Scientist: The target is an EthD domain-containing protein from an unclassified Arthrobacter: MPTSIYFVQTNAVGGEDEEFNHWYDNVHLPEILQIPGFVAAQRFEFDAEATTAPAPDYRYVAVYEVEGSGAEAAAALRRAIPLLQMSETLDASRSLVLYKAITDRIVAP

The starting nanobody, numbered sequentially, is: QVQLVESGGGLVQAGGSLRLSCAASGSLADYDAVGWYRQAPGKQRELVAAITSDGYILYADSVKGRFTLSRDNAKNTVYLQMNSLKPEDTAVYYCNVKRGKQYWGQGTQVTVSS

Predicted complex (target, then binder):
Amino acid sequence: MPTSIYFVQTNAVGGEDEEFNHWYDNVHLPEILQIPGFVAAQRFEFDAEATTAPAPDYRYVAVYEVEGSGAEAAAALRRAIPLLQMSETLDASRSLVLYKAITDRIVAP
Amino acid sequence: QVQLVESGGGLVQAGGSLRLSCAASGSLADYDAVGWYRQAPGKQRELVAAITSDGYILYADSVKGRFTLSRDNAKNTVYLQMNSLKPEDTAVYYCNVKRGKQYWGQGTQVTVSS
């Protein structure tokens, strides 16, 4: 059961979505999951067909589940950054935010 | 310009050991990170083990407890001791260093037979 999540909002450099998603899915996610504390990840894309909401600033979201200390996971991520294979298709405008769990997981009956 | 020379690959039976060496031009202390990546046929290149300039080491989960990364700054050489090798470890192993951009060695083949 996760104690925190990293909520990561990203875009691809214009026109580079296919290469960006290939790198993210096959290289980046697996490498992040090697970092202590990171135990699961799922990626999401804005679903324009399912909503009338205005398009968001970020087309893609990655949610990383963290177990153990969120502070230790954040420190481990900062130290690991030089070890990651980064892609030029990742747009410079991005958001990485750590949120701690404030409830247990609640599931529909 | 960075030159990296890998050595120590070869054919070994499952359960065996190999030690890879990577000699770097220039001083290891000047790189942000040094380490080993591997690529099996038909797969993406993946992290095996790497160390930052300040000493933080990251291992892939698949190799933890079996592989040990070390460096010798006097010899500008990084080593990967690979124990309890499995057929799944078969790949080309690449030395990598980072200083702004990444630099790769030519690769050394490791083949683990069952």
């Amino acid at each position: 059961m996760p104690t925190s999540i990293y909520f990561v909002q990203t875009n691809a450099v214009g026109g580079e979505d296919e290469e960006f998603n290939h790198w993210y899915d096959n290289v980046h996610l697996p490498e992040i999951l090697q970092i202590p504390g990171f135990v699961a990840a799922q990626r999401f894309e804005f679903d324009a067909e399912a909503t009338t909401a205005p398009a968001p600033d970020y087309r893609y979201v990655a949610v990383y589940e963290v177990e153990g200390s969120g502070a230790e996971a954040a420190a481990a991520l900062r130290r690991a950054i030089p070890l990651l294979q980064m892609s030029e298709t990742l747009d410079a405008s991005r958001s990485l935010v750590l949120y701690k769990a404030i409830t247990d997981r609640i599931v529909a009956p | 310009q960075v030159q990296l020379v890998e050595s120590g690959g070869g054919l070994v039976q499952a359960g065996g050991s190999l030690r890879l060496s990577c000699a770097a031009s220039g001083s290891l202390a000047d790189y942000d990170a040094v380490g080993w990546y591997r690529q099996a046929p038909g797969k993406q290149r993946e992290l095996v083990a790497a160390i930052t300039s300040d000493g933080y080491i990251l291992y892939a989960d698949s190799v933890k407890g079996r592989f040990t990364l070390s460096r010798d700054n006097a010899k500008n050489t990084v080593y990967l001791q690979m124990n309890s090798l499995k057929p799944e470890d078969t790949a080309v192993y690449y030395c990598n260093v980072k200083r702004g951009k990444q630099y790769w060695g030519q690769g050394t083949q490791v083949t683990v037979s069952s």

All structures and binding outcomes here are computed, and none has been measured.

Would the binder be expected to bind better or worse after Asp54→Phe in CDR2?

Colleague: Worse, apparently. Asp54 forms a salt bridge with the target's Arg79, which phenylalanine cannot do. That loss may matter, but the variant's placement is too uncertain to tell.

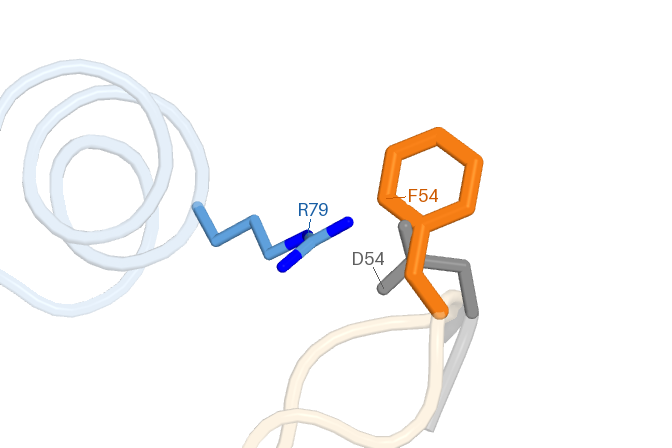
Binder Asp54→Phe beside target Arg79, with the old side chain gray, the new one orange and the target blue. Each close-up shows one of several predicted models, with close polar atoms joined by dashes; the discussion ignores those that don't recur across predictions.

Scientist: Quick check on Ile51→Ala, also in CDR2: predicted gain, loss or wash?

Colleague: A gain, so this becomes the parent. Either side chain only grazes the target's Leu83, but the binder's framework Leu47 now packs against Leu83 and makes a backbone hydrogen bond to target Glu31. The benefit may be indirect, with a smaller residue letting the binder settle differently.

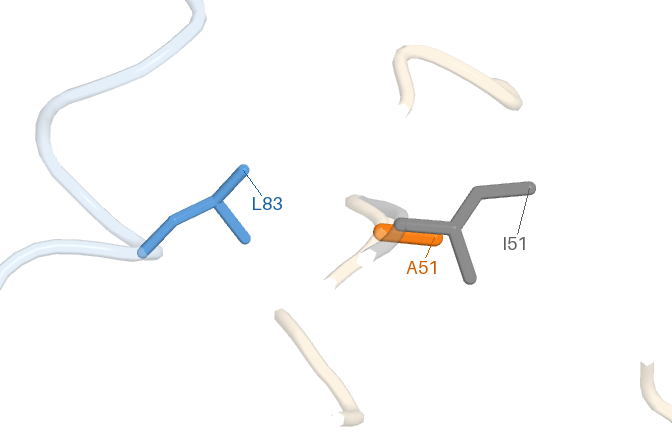
Binder Ile51→Ala near target Leu83.

Scientist: If Lys98→Trp in CDR3 were the only difference from the parent, would predicted binding stay the same?

Colleague: No, it would decrease. Lys98 lies against the target's Pro82 and hydrogen-bonds to the backbone of Pro82 and Leu84. Tryptophan drops those bonds and hardly reaches Pro82, while the binder's Leu47 loses its new contacts and Thr52 leaves Pro82. A rigid ring seems a poor substitute for a flexible hydrogen-bond donor.

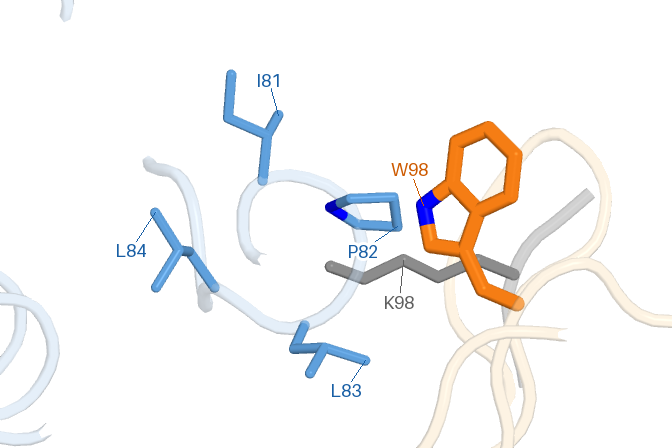
Binder Lys98→Trp with target Ile81, Pro82, Leu83 and Leu84.

Scientist: Which way does modelled binding move with Arg99→Lys, next door?

Colleague: Neither way, so the parent stays. Both residues are positive, and neither holds a lasting contact with the target. The binder's Leu47 loses its bond to target Glu31 at no evident cost.

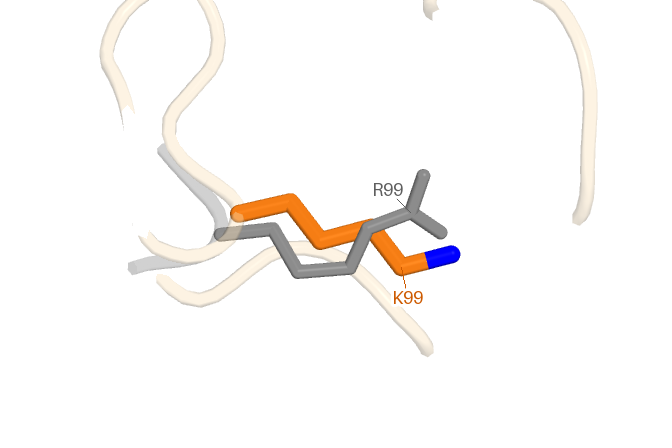
Binder Arg99→Lys, with no target residue close enough to be drawn.

Scientist: Thr52→Tyr in CDR2 would impair recognition of the target. True?

Colleague: True, and severely, by prediction. The compact Thr52 nestles against the target's helical Pro82 and Leu83. Tyrosine may be too large for that space, though no reliable complex emerges to confirm it.

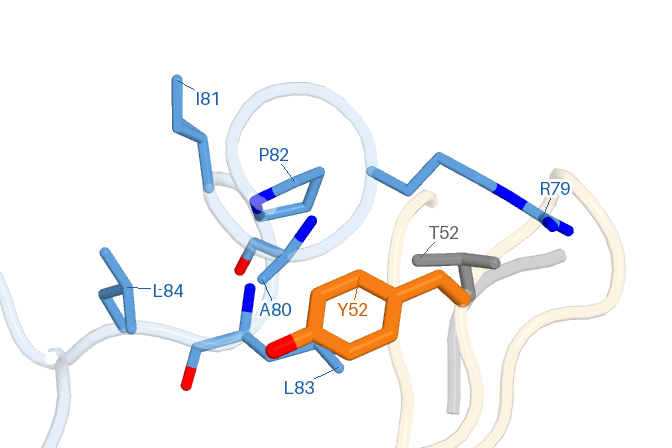
Binder Thr52→Tyr, laid onto the parent's pose, with target residues Arg79 through Leu84.

Scientist: Is binding expected to be better or worse with Thr52→Asn and Tyr56→Trp together in CDR2?

Colleague: Far better, and both carry forward. Asn52 trades threonine's packing on target Pro82 and Leu83 for a hydrogen bond to the backbone of target Arg79. Trp56 keeps tyrosine's contacts with target Arg79, Ala80 and Leu83, and its larger ring also reaches Pro36 and Ala76, plausibly burying more nonpolar surface.

The binder's Asp54 salt bridge disappears, as do Leu47's bond to Glu31 and packing on Leu83, so these look dispensable here. This step cannot divide the credit between the replacements.

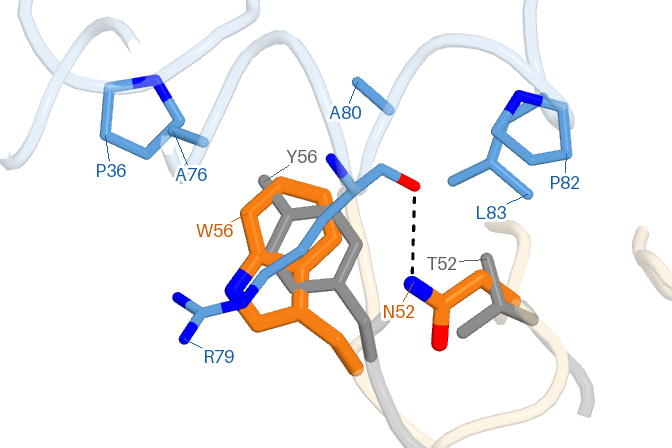
Binder Tyr56→Trp and Thr52→Asn with target Pro36, Ala76, Arg79, Ala80, Pro82 and Leu83.

Scientist: Asn52→Glu, Trp56→Tyr and Lys98→Ile: gain, loss or wash?

Colleague: A large predicted loss, with no dependable pose. Glutamate lacks the amide that suits Asn52 to the target's Arg79 backbone, tyrosine is smaller than Trp56, and isoleucine removes the binder's long, charged side chain beside target Pro82. Any of these could contribute.

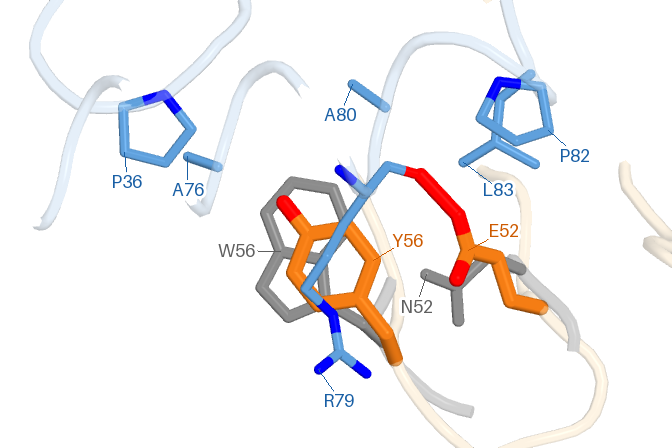
Binder Trp56→Tyr and Asn52→Glu with target Pro36, Ala76, Arg79, Ala80, Pro82 and Leu83.

Scientist: With Ala33→Thr in CDR1, Asn52→Arg, and Gln102→Asn in CDR3, would binding hold steady?

Colleague: No, it is predicted to fall sharply. Thr33 adds target Leu83 to alanine's contact with Pro82, but Arg52 merely rests against target Arg79, losing the backbone bond and bringing like charges together. Asn102 drops glutamine's bond to the target's Leu84 backbone.

The binder's Trp56 also leaves Pro36 and Ala76, and its Trp104 leaves target Gln85. A new bond from binder Lys98 to Pro82's backbone evidently doesn't compensate.

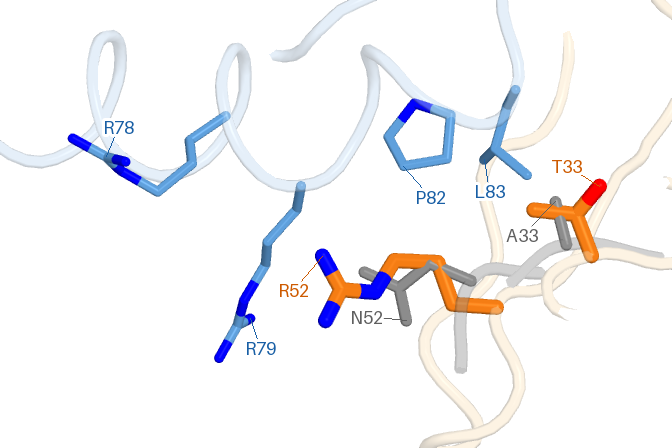
Binder Asn52→Arg and Ala33→Thr with target Arg78, Arg79, Pro82 and Leu83.

Scientist: What direction does predicted binding take with Asp32→Leu in CDR1, Ala51→Gln and Trp56→Tyr?

Colleague: Downward. Binder positions 32 and 51 still only brush target Pro82 and Leu83, respectively. Tyr56 gives up target Pro36 and Ala76, the likeliest cause, although it isn't isolated. The decline comes despite binder Leu47 regaining Leu83 and Lys98 bonding to Pro82's backbone.

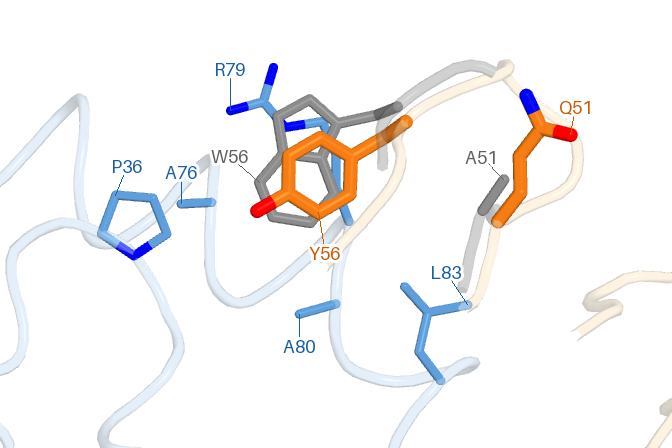
Binder Trp56→Tyr and Ala51→Gln with target Pro36, Ala76, Arg79, Ala80 and Leu83.

Scientist: Ala33→Pro, with Tyr59→Val in CDR2, would impair recognition. True?

Colleague: True, the modelled impairment is large. Pro33 touches target Leu83 as well as Pro82, and position 59 stays marginal to target Gln34. The binder's Asp54 salt bridge returns, but its Leu47 comes off target Glu31 and its Lys98 off Pro82. These shifts hardly explain so large a drop. Proline's backbone constraint or the lost tyrosine might disturb the binder's own shape.

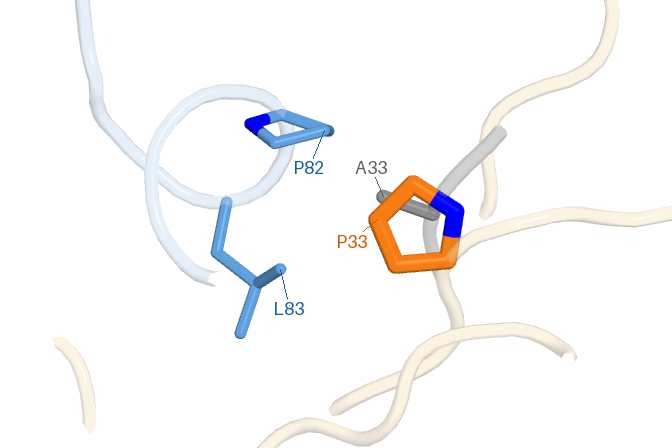
Binder Ala33→Pro with target Pro82 and Leu83.

Scientist: Better or worse after Ala33→Leu, Ala51→Gly and Asn52→Tyr?

Colleague: Much worse, the predictions say, and the binder cannot be placed with confidence. Leucine adds bulk where Ala33 meets target Pro82, glycine may loosen CDR2, and tyrosine displaces the asparagine bonded to target Arg79. Tyr52 already fares badly alone in an earlier parent, so it is a natural suspect.

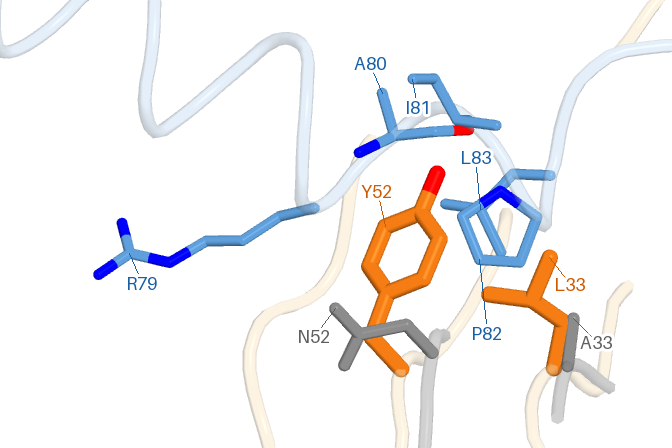
Binder Asn52→Tyr and Ala33→Leu, laid onto the parent's pose, with target residues Arg79 through Leu83.

Scientist: And Asp32→Glu alone: gain, loss or wash?

Colleague: A predicted wash, and it isn't kept. The side chain lengthens but retains its charge, and still only skims the target's Pro82.

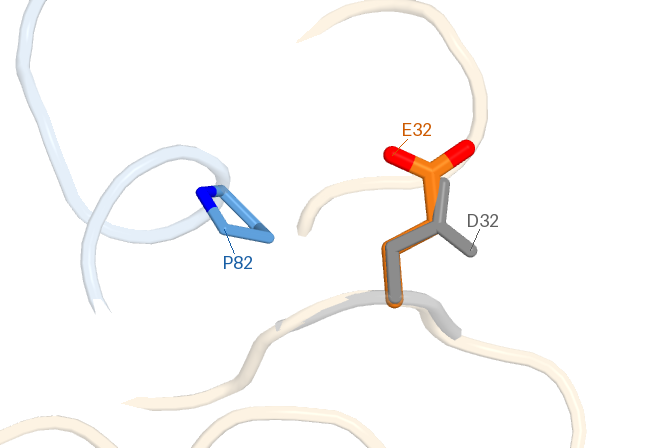
Binder Asp32→Glu near target Pro82.

Scientist: If Lys98→Arg were the only difference, would binding remain the same?

Colleague: Yes, about the same in the model, so the parent keeps lysine. Arginine preserves the packing on target Pro82 and adds hydrogen bonds to the backbone of Pro82 and Leu84. Either long, positive side chain seems acceptable, and extra bonds need not bring a gain.

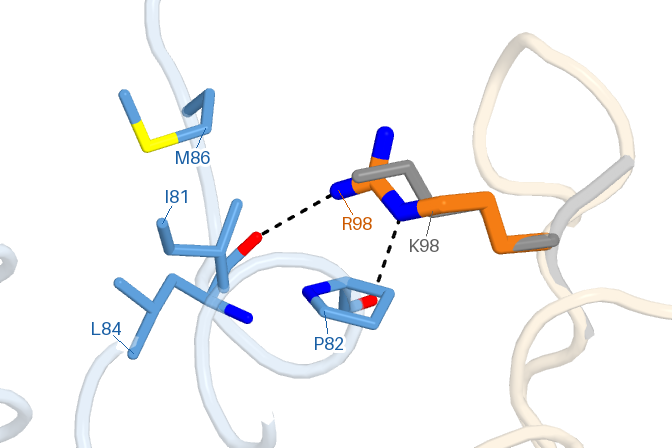
Binder Lys98→Arg with target Ile81, Pro82, Leu84 and Met86.

Scientist: Which way does binding go with Asn52→Thr, Trp56→Tyr and Gln102→Asp?

Colleague: Steeply downward, as computed. Thr52 returns to packing on target Pro82 and Leu83 without the Arg79 backbone bond, Tyr56 misses target Pro36 and Ala76, and Asp102 loses the bond to target Leu84. The binder regains its Asp54 salt bridge, and its Lys98 touches Leu83, to little avail. This fits the importance of the Asn52 and Trp56 pair, though Asp102 may share the blame.

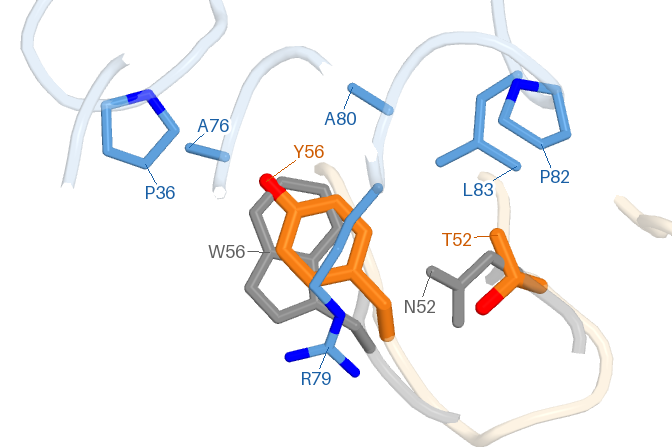
Binder Trp56→Tyr and Asn52→Thr with target Pro36, Ala76, Arg79, Ala80, Pro82 and Leu83.

Scientist: Asp32→Glu, Arg99→Lys and Gln102→Ala together would impair recognition. True?

Colleague: Not true; predicted recognition improves, and this becomes the parent. Glu32 remains at the fringe of target Pro82, Lys99 has no stable partner, and Ala102 gives up the bond to the target's Leu84 backbone. The contacts don't explain the gain. The first two replacements are each neutral in earlier steps, which hints at Ala102 or the combination, but alanine is never tested alone.

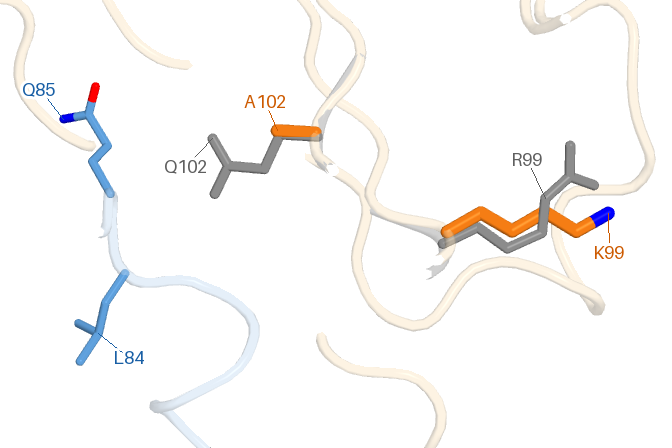
Binder Gln102→Ala and Arg99→Lys with target Leu84 and Gln85.

Scientist: Would you expect better or worse binding after Lys98→Tyr?

Colleague: Worse, by prediction. Lys98 packs against target Pro82 and bonds to its backbone, whereas tyrosine scarcely touches it. As with tryptophan, a ring seems unable to follow lysine's path.

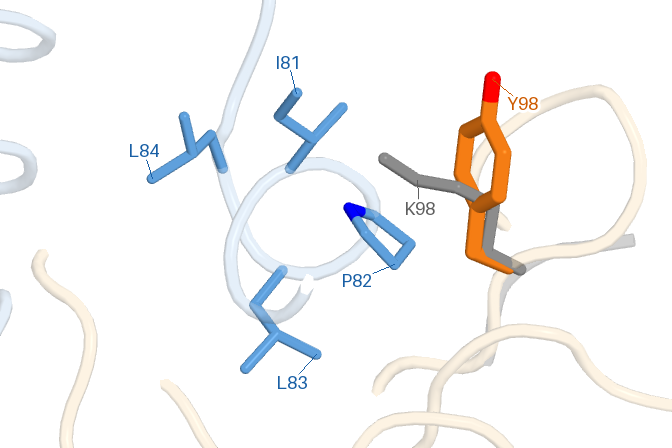
Binder Lys98→Tyr with target Ile81, Pro82, Leu83 and Leu84.

Scientist: Which design comes out best overall?

Colleague: The one carrying Asp32→Glu, Ile51→Ala, Thr52→Asn, Tyr56→Trp, Arg99→Lys and Gln102→Ala. It is predicted to bind far better than the start, with a confidently modelled interface: QVQLVESGGGLVQAGGSLRLSCAASGSLADYEAVGWYRQAPGKQRELVAAANSDGWILYADSVKGRFTLSRDNAKNTVYLQMNSLKPEDTAVYYCNVKKGKAYWGQGTQVTVSS

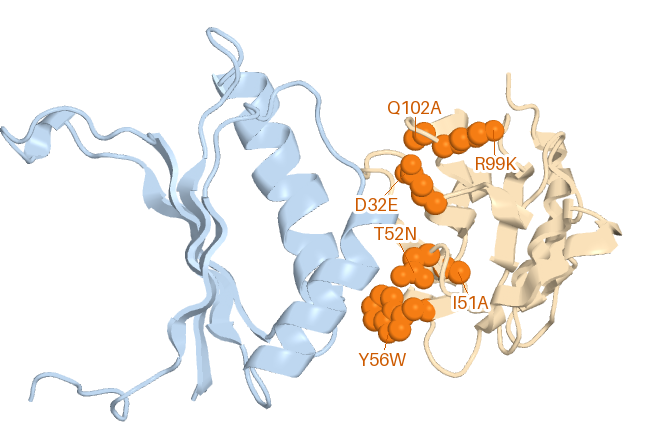
The whole final complex, with the target pale blue, the binder pale orange and side chains that differ from the start as orange spheres.

Scientist: So what does this target want from a binder?

Colleague: The predictions favor covering its helical stretch from Ala76 to Leu83 and the nearby loops. On the binder, they favor a broad tryptophan at 56, spanning target Pro36, Ala76, Arg79, Ala80 and Leu83, paired with a compact asparagine at 52 bonding to Arg79's backbone. Position 98 suits lysine or arginine beside target Pro82. Alanine is favored at 51 and is the safest choice at 33, although alternatives there appear only in combinations.

Around that core, binder Leu47, Ala50 and Leu58 give target Leu83 nonpolar company, and Tyr37 bonds to its backbone. Binder Arg45 and Trp104 meet target Gln85, Gln44 meets His22, and Asp61 meets Gln34, though none of these supporting positions is varied. Binder positions 32 and 99 tolerate conservative replacements, and 102 needs no hydrogen bond.

The predictions argue against aromatic rings at binder positions 52, 54 and 98 and, less directly, against charge at 52 or shrinking Trp56 to tyrosine.